Q: What surface does this 70-residue minibinder cover on its target, a pentapeptide repeat-containing protein from Lachnospiraceae?

Target: MLPQEKMRWIGQTTYEKYQQRGFPEGCLNQVVLCGIKLEQLPKNFSIQQSRLYECRIRGMVLKQLDLSGCVITDCIFDSLQIESLKAAGAWIHGTVFSGNRFGRFDLSDTRINYSCIQDCETRFLHLDRAILNSAYFYRIKYQSVTGQETLNMKLSGATGEEIENYKQCVSAAIF

Starting binder: MSKKFTLSEIKGRNTTPKAKKERKAYKKYKKKIRKLIKKLEKNGPSDKTIAKLFEVQDEESAKFEELAKE

This is the structural model for those sequences.
Amino acid sequence: MLPQEKMRWIGQTTYEKYQQRGFPEGCLNQVVLCGIKLEQLPKNFSIQQSRLYECRIRGMVLKQLDLSGCVITDCIFDSLQIESLKAAGAWIHGTVFSGNRFGRFDLSDTRINYSCIQDCETRFLHLDRAILNSAYFYRIKYQSVTGQETLNMKLSGATGEEIENYKQCVSAAIF
Amino acid sequence: MSKKFTLSEIKGRNTTPKAKKERKAYKKYKKKIRKLIKKLEKNGPSDKTIAKLFEVQDEESAKFEELAKE
């Protein structure tokens, strides 16, 4: 059995020092963030292969944020404007994305459980191979989506009312 | 200004037996995670508490993987 890689815990005080003085490696990869308020990051930033618990990610304008391979649980992503948000391969649990604007929202190969994605606009939405359990998409506007079949499998046990509300929420009108 | 959809709306809109099991699992998981996070906030990080945090998350992940097969 291979030893598990030890992840470094980053507290709010340490995060704030990094925010003010710069992040030592230009990133926060392979870290544990518990209850951190992320309100200012470099324009191109990475928090890969990390575990985020009860974090609040709010009010930032970024070019790129890479959360690939993360565990994201009990988090809120709110009022963000990001050209490319990548969460490929992430485990997303009990999390809310609300009021965000993305160029590319990449949720490929994710597992999304008991979560809500609402009031978001994105040019590209990627759901390829994503697994959705009690995940709710509401008021999503997009220009292009891949992996639409993932959404269809999620709806297989839904009621007629839930299906109609979902269709209304994920429809896009570009005018 | 904007309406915010909360996780409680999922509860009201998805009432299948599978969804009820998922909601119960999440609720129990959240209580455990919240307790561990409070411990980290009060006492600072410890390897034991962080390991328990990972254990609780891994158990929840396994439970939801099993439920995804239903």
């Amino acid at each position: 059995m291979l030893p598990q890689e030890k992840m470094r815990w980053i507290g709010q005080t340490t995060y704030e020092k990094y925010q003010q003085r710069g992040f030592p490696e230009g990133c926060l990869n392979q870290v544990v963030l518990c209850g951190i308020k992320l309100e200012q990051l470099p324009k191109n930033f990475s928090i890969q292969q990390s575990r985020l618990y009860e974090c609040r990610i709010r009010g930032m304008v970024l070019k790129q944020l890479d959360l690939s391979g993360c565990v994201i649980t009990d988090c809120i992503f709110d009022s963000l404007q990001i050209e490319s948000l990548k969460a490929a391969g992430a485990w997303i649990h009990g999390t809310v994305f609300s009021g965000n604007r993305f160029g590319r929202f990449d949720l490929s190969d994710t597992r999304i459980n008991y979560s809500c994605i609402q009031d978001c606009e994105t040019r590209f939405l990627h759901l390829d191979r994503a697994i959705l359990n009690s995940a709710y998409f509401y008021r999503i506007k997009y220009q292009s989506v891949t992996g639409q079949e993932t959404l269809n499998m999620k709806l297989s046990g839904a009621t007629g009312e839930e299906i109609e509300n979902y269709k209304q929420c994920v429809s896009a009108a570009i005018f | 200004m904007s309406k915010k959809f909360t996780l409680s709306e999922i509860k009201g809109r998805n009432t299948t037996p599978k969804a009820k099991k998922e909601r119960k699992a999440y609720k129990k998981y959240k209580k455990k995670i919240r307790k561990l996070i409070k411990k980290l906030e009060k006492n600072g990080p410890s390897d034991k508490t962080i390991a328990k945090l990972f254990e609780v998350q891994d158990e929840e992940s396994a439970k939801f993987e099993e439920l995804a097969k239903e």

A: Its three helices lie across a broad face of strands and loops rich in aromatic residues. The binder's first loop and helix cover the target's Tyr114 and Tyr136, while helices 2 and 3 stretch over the target's His93, Trp91 and Tyr53 toward Trp9. All structures and binding changes here come from a model's predictions of each interface, not from measurement.

Q: What does K11H do in binder helix 1?

A: The variant is predicted to bind better and becomes the parent sequence. Lys11 only grazes the target's Tyr114, whereas His11 rests against Tyr114, Ser115 and Tyr136 and hydrogen-bonds to the Ser134 backbone. A compact ring may fit between the tyrosines better than a long, positive side chain, though the whole pose also shifts.

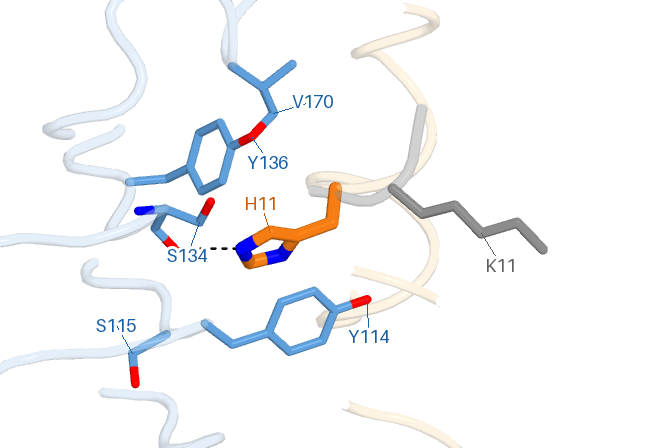
K11H near target Tyr114, Ser115, Ser134 and Tyr136, with the old side chain gray, the new one orange and target residues blue. The close-ups each come from a single predicted structure, whose polar contacts are dashed; the discussion ignores those that don't recur across predictions.

Q: And E22Q, in helix 2?

A: The prediction hardly moves, so the parent sequence stays. Glutamate and glutamine both hydrogen-bond to the target's Ser134, suggesting that this contact needs no charge.

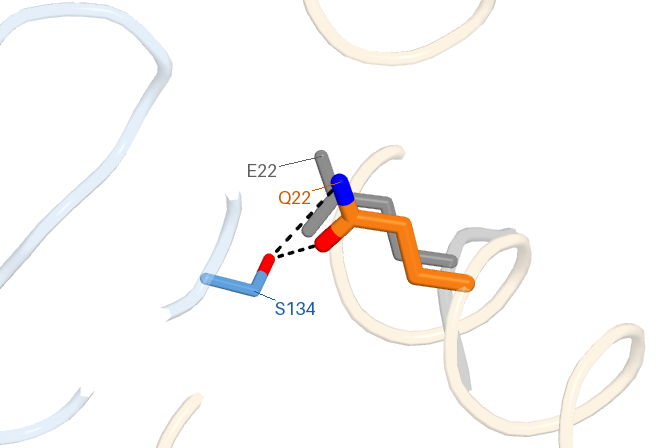
E22Q beside target Ser134.

Q: What about F5L in the first loop, with F64D and A68Y in helix 3?

A: This variant comes out level and is set aside. Leu5 keeps phenylalanine's backbone hydrogen bond to the target's Gln118 and its contact with Tyr138. Phe64 lies against the target's Asn113 and Tyr114, while Asp64 hydrogen-bonds to Trp91 and Asn113. Position 68 switches from the target's Asn133 to Ile131. Gains and losses may cancel.

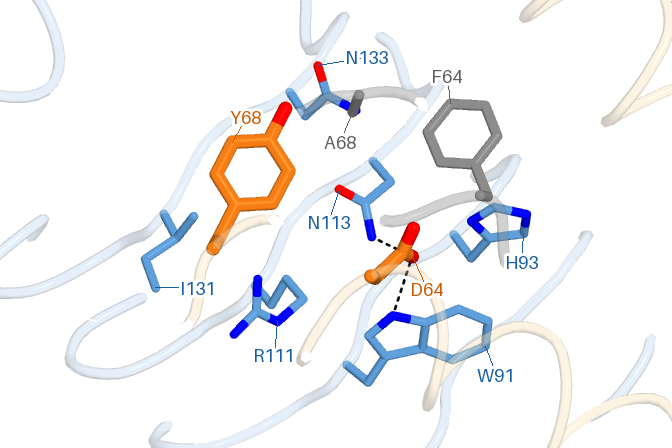
F64D and A68Y near target Trp91, Asn113 and Ile131, with the old binder laid onto the new pose.

Q: How does I10K fare in helix 1?

A: It comes out far behind in the prediction. Ile10 nestles against the target's Cys116, Tyr136 and Tyr138, but lysine keeps only Tyr136. The pose shifts, and the binder's His11 loses that tyrosine. This largely nonpolar patch probably accommodates a charge poorly.

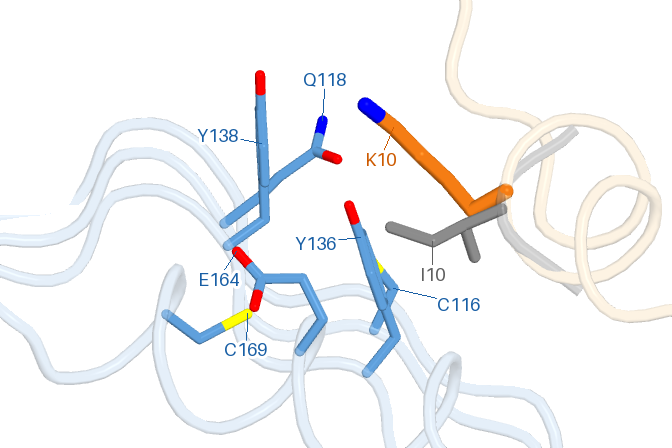
I10K beside target Cys116, Tyr136 and Tyr138.

Q: What happens with P45L, in the loop before helix 3, plus F54V and A68N?

A: Predicted binding is much worse. Pro45 sits against the target's Trp9, which leucine merely brushes. Shrinking Phe54 to valine gives up the target's Met7 and Val32, while Asn68 adds a hydrogen bond to Asn133. Lost hydrophobic contact is a plausible cause, but no single edit is isolated.

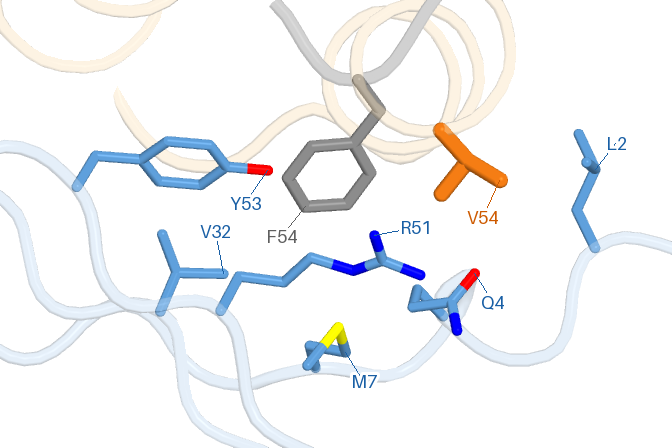
F54V among target Gln4, Met7, Val32 and Arg51.

Q: And T16N, in the loop after helix 1, with E22F and A68S?

A: The variant comes out ahead in the prediction, and all three edits join the parent sequence. Phe22 replaces a hydrogen bond to the target's Ser134 with a ring lying across Asn133 and Ser134. Asn16 and Ser68 make only glancing contacts, and the binder's Gln57 trades a hydrogen bond to target Arg51 for one to Thr73. The ring's broader coverage may help, although the credit belongs to the set.

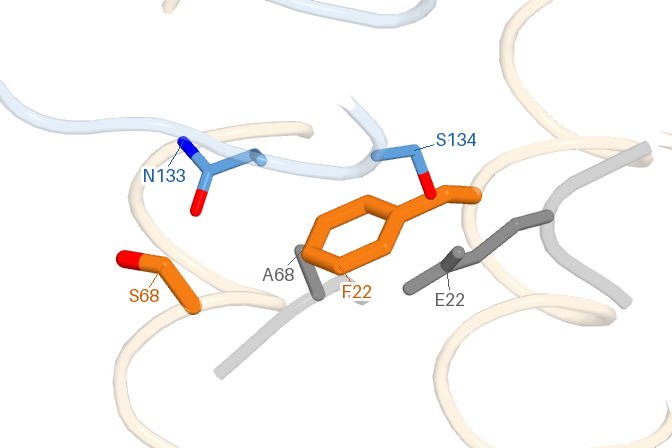
E22F and A68S beside target Asn133 and Ser134.

Q: What does A51E do in helix 3?

A: Predicted binding is about the same, and the edit is not kept. Neither side chain makes a lasting contact with the target, which probably explains the tolerance.

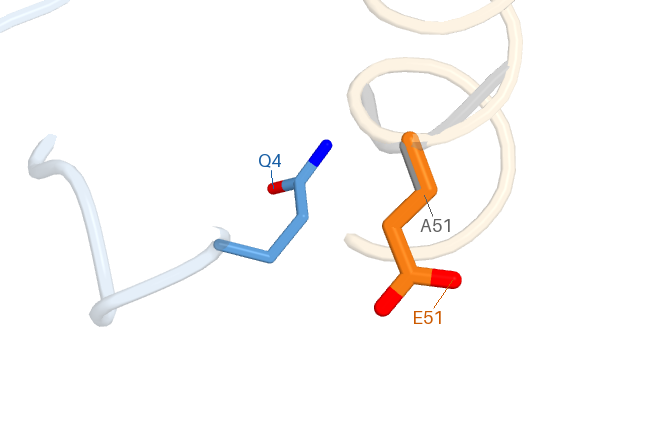
A51E with target Gln4.

Q: How about S2A, R23L and Q57V together?

A: They are predicted to bind far worse. In helix 3, Gln57 hydrogen-bonds to the target's Thr73 and His93, but the short, nonpolar valine scarcely reaches that surface. Leu23 in helix 2 retains contact with target Tyr114, and Ala2 in the first loop settles against target Arg139. That leaves the lost glutamine as the likeliest cause.

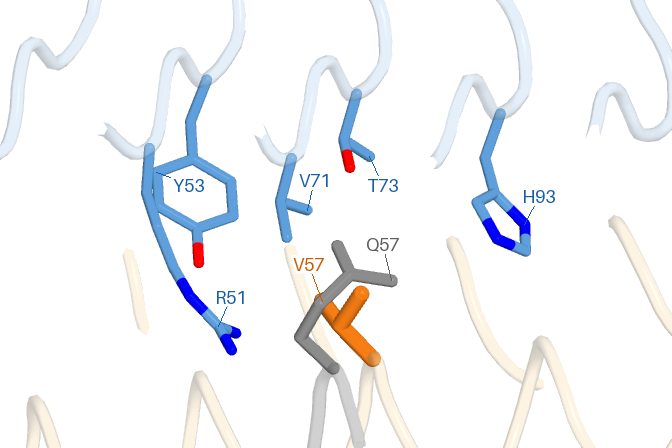
Q57V near target Val71, Thr73 and His93.

Q: What comes of F5E, Q57M and S61D?

A: This variant falls far behind in the prediction. Glu5 loses the target's Tyr138. Met57 turns toward the target's Val32, Arg51 and Tyr53, abandoning the hydrogen bonds to Thr73 and His93. One helical turn along, Asp61 exchanges serine's bond to target His93 for a salt bridge with Arg51. The pose shifts too, so the causes are hard to separate.

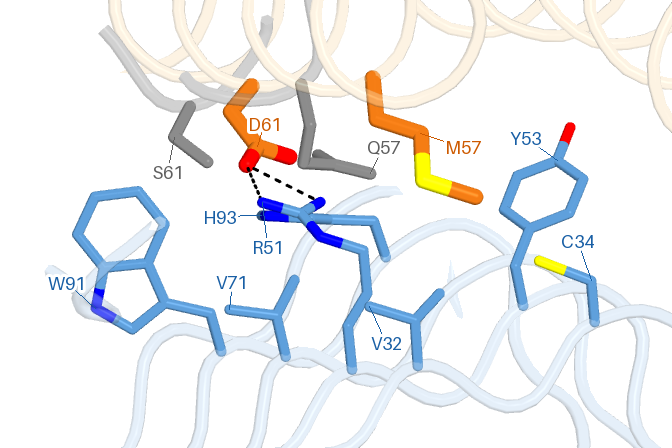
Q57M and S61D among target Arg51, Tyr53, Trp91 and His93.

Q: And Q57M with Y26M and E65M?

A: Again the predicted binding is much worse. All three methionines touch the target, but polar links disappear: binder Tyr26 to target Asp74, binder Gln57 to target Thr73 and His93, and binder Glu65 to target Arg111. Nonpolar contact seems a poor substitute along this polar stretch.

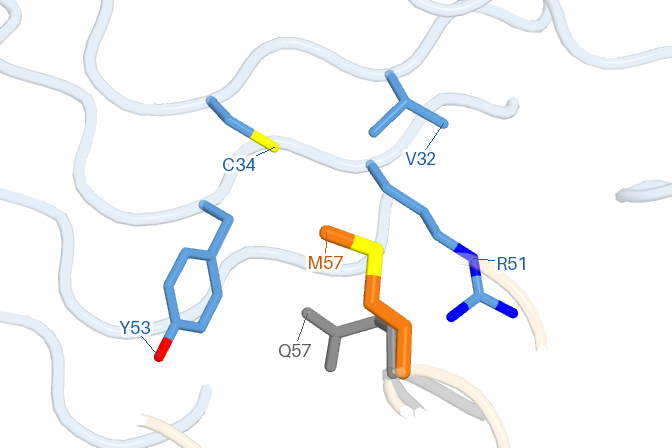
Q57M near target Val32, Arg51 and Tyr53, with the old binder laid onto the new pose.

Q: What about I10K, P45W and L53H?

A: The variant comes out far behind, and the model cannot place it reliably, so its contacts are unknown. In the parent sequence, Ile10 meets the target's Cys116 and Tyr136, Pro45 its Trp9, and Leu53 its Tyr53. I10K is already costly alone, and the share of the other edits is unclear.

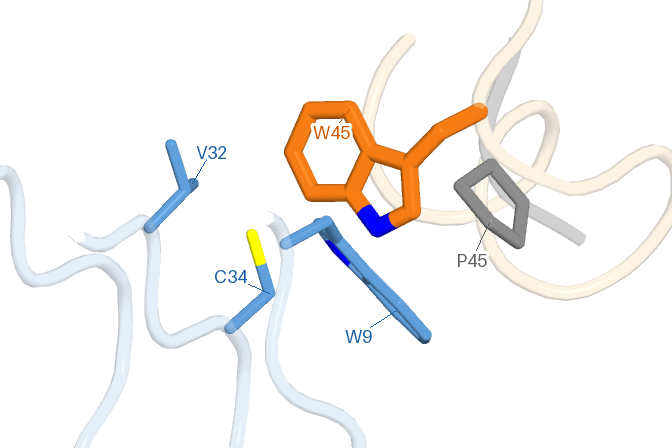
P45W near target Trp9, with the variant laid onto the earlier design's pose.

Q: How do I10L, F22P and R23Y fare?

A: They roughly tie with the parent sequence in the prediction and are not carried forward. Leu10 keeps the target's Cys116 and Tyr136 and adds Tyr138. Pro22 still touches target Asn133 and makes a backbone hydrogen bond to Asn113, while Tyr23 takes arginine's place against target Tyr114. Losses elsewhere, including binder Ile50 against target Trp9, may offset the gains.

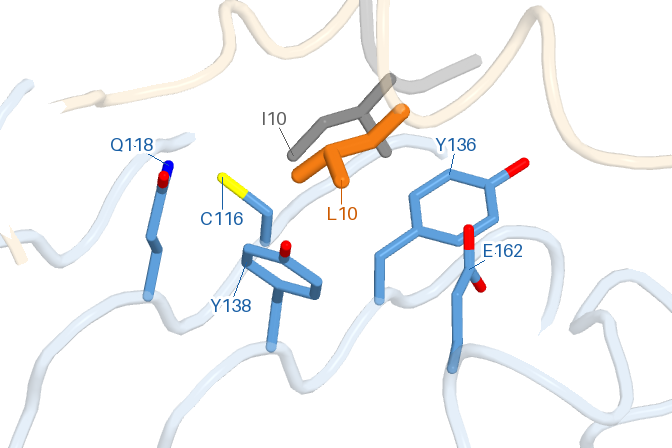
I10L beside target Cys116, Tyr136 and Tyr138.

Q: What do the loop edits K4E and N14F do alongside L53Q in helix 3?

A: The variant is predicted to bind far worse. Position 4 moves its salt bridge from the target's Asp78 to Arg56, and the binder's Lys3 and Phe5 lose their backbone hydrogen bonds to target Arg139 and Gln118. Phe14 gains contact with the target's Tyr136, Ala173 and Phe175, and Gln53 stays against its Tyr53. Disturbing the first loop may outweigh the new aromatic contacts.

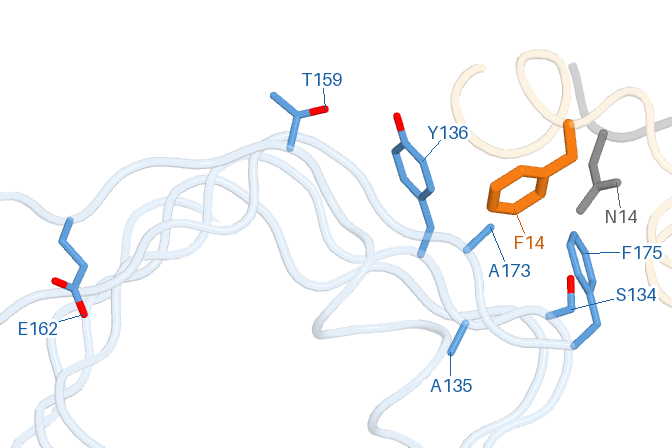
N14F among target Tyr136, Ala173 and Phe175.

Q: And H11E alone?

A: It makes little predicted difference, so histidine stays. Glu11 still lies against the target's Tyr114 and Tyr136 but lacks the bond to the Ser134 backbone. Histidine's advantage over lysine may therefore come from reaching both tyrosines or removing a positive charge, more than from its ring or hydrogen bond.

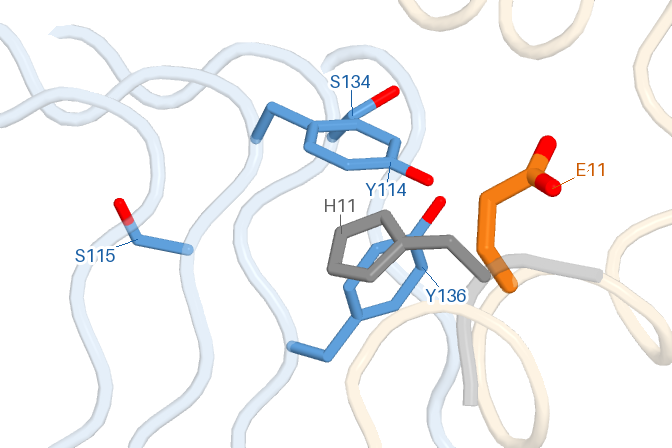
H11E near target Tyr114, Ser134 and Tyr136.

Q: What does L40I change in helix 2?

A: The prediction is essentially unchanged, and leucine remains. Isoleucine reaches the target's Trp9, where leucine has no consistent partner, but the extra contact brings no evident benefit.

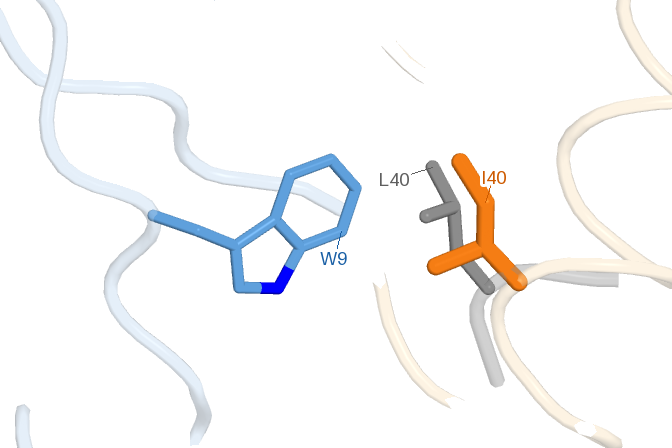
L40I beside target Trp9.

Q: How about F5A, N14E and I33V?

A: These put the variant far behind in the prediction. Ala5 keeps the backbone bond to the target's Gln118 but loses Tyr138, and binder Lys3 lets go of target Arg139. Glu14 loses asparagine's faint contact with target Glu162, while Val33 in helix 2 still touches target Tyr53. A loosened first loop is again a possible explanation.

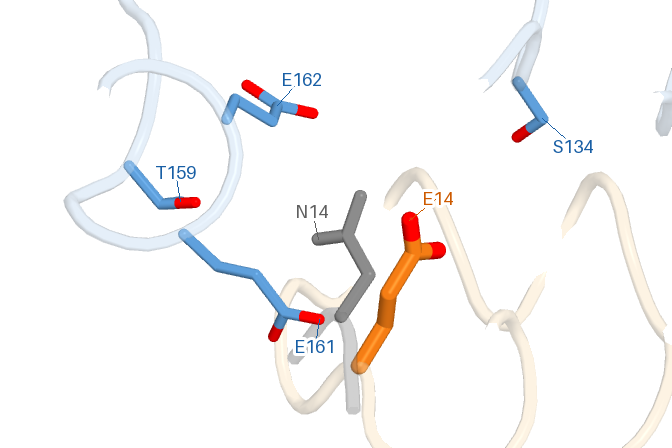
N14E near target Glu161 and Glu162.

Q: And K4R, I10L and N14D?

A: This variant is predicted to bind better and becomes the parent sequence. Arg4 gives up lysine's salt bridge with the target's Asp78 for one with Asp119, also hydrogen-bonding to Ser98 and lying along Gln118. Leu10 adds target Tyr138, and Asp14 hydrogen-bonds to target Tyr136. Since I10L also appears in a level variant, the new polar contacts may matter more, but none of these edits is tested alone.

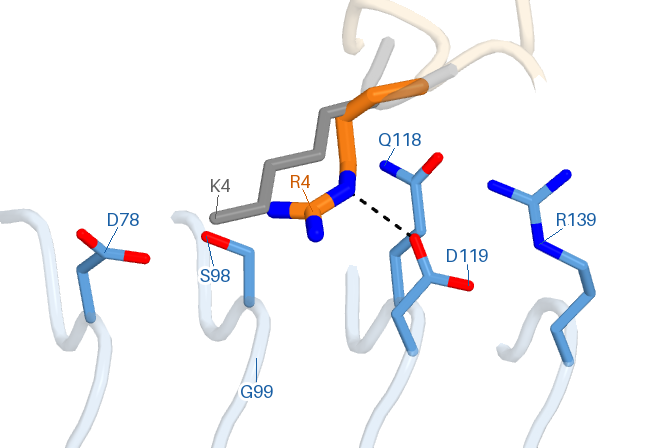
K4R among target Asp78, Ser98, Gln118 and Asp119.

Q: Which design is best overall?

A: The one carrying K4R, I10L, K11H, N14D, T16N, E22F and A68S, which is predicted to bind far better than the start.

Final binder: MSKRFTLSELHGRDTNPKAKKFRKAYKKYKKKIRKLIKKLEKNGPSDKTIAKLFEVQDEESAKFEELSKE

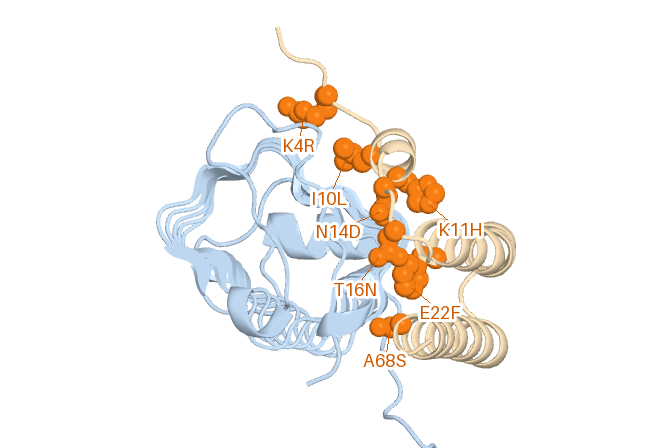
The final complex, with the target pale blue, the binder pale orange and side chains that differ from the start as orange spheres.

Q: So what does this target want from a binder?

A: The predictions favor close coverage of the target's Tyr114, Tyr136 and Tyr138, using leucine or isoleucine at binder position 10, histidine or glutamate at 11, and a sizeable hydrophobic residue at 5. The binder's Arg4, Asp14 and Phe22 are favored within their sets of edits, as is a first loop whose backbone bonds to target Gln118 and Arg139.

Across the middle, they favor polar partners: binder Gln57 for target Thr73 and His93, and binder Tyr26 for target Asp74. At the far end, the binder's Pro45 and Phe54 supply nonpolar cover for the target's Trp9, Met7 and Val32.

The clearest thing to avoid is lysine at 10. Combined edits also argue, less directly, against valine or methionine at 57, alanine or glutamate at 5, a polar residue at 53, a bulkier one at 45 and a smaller one at 54.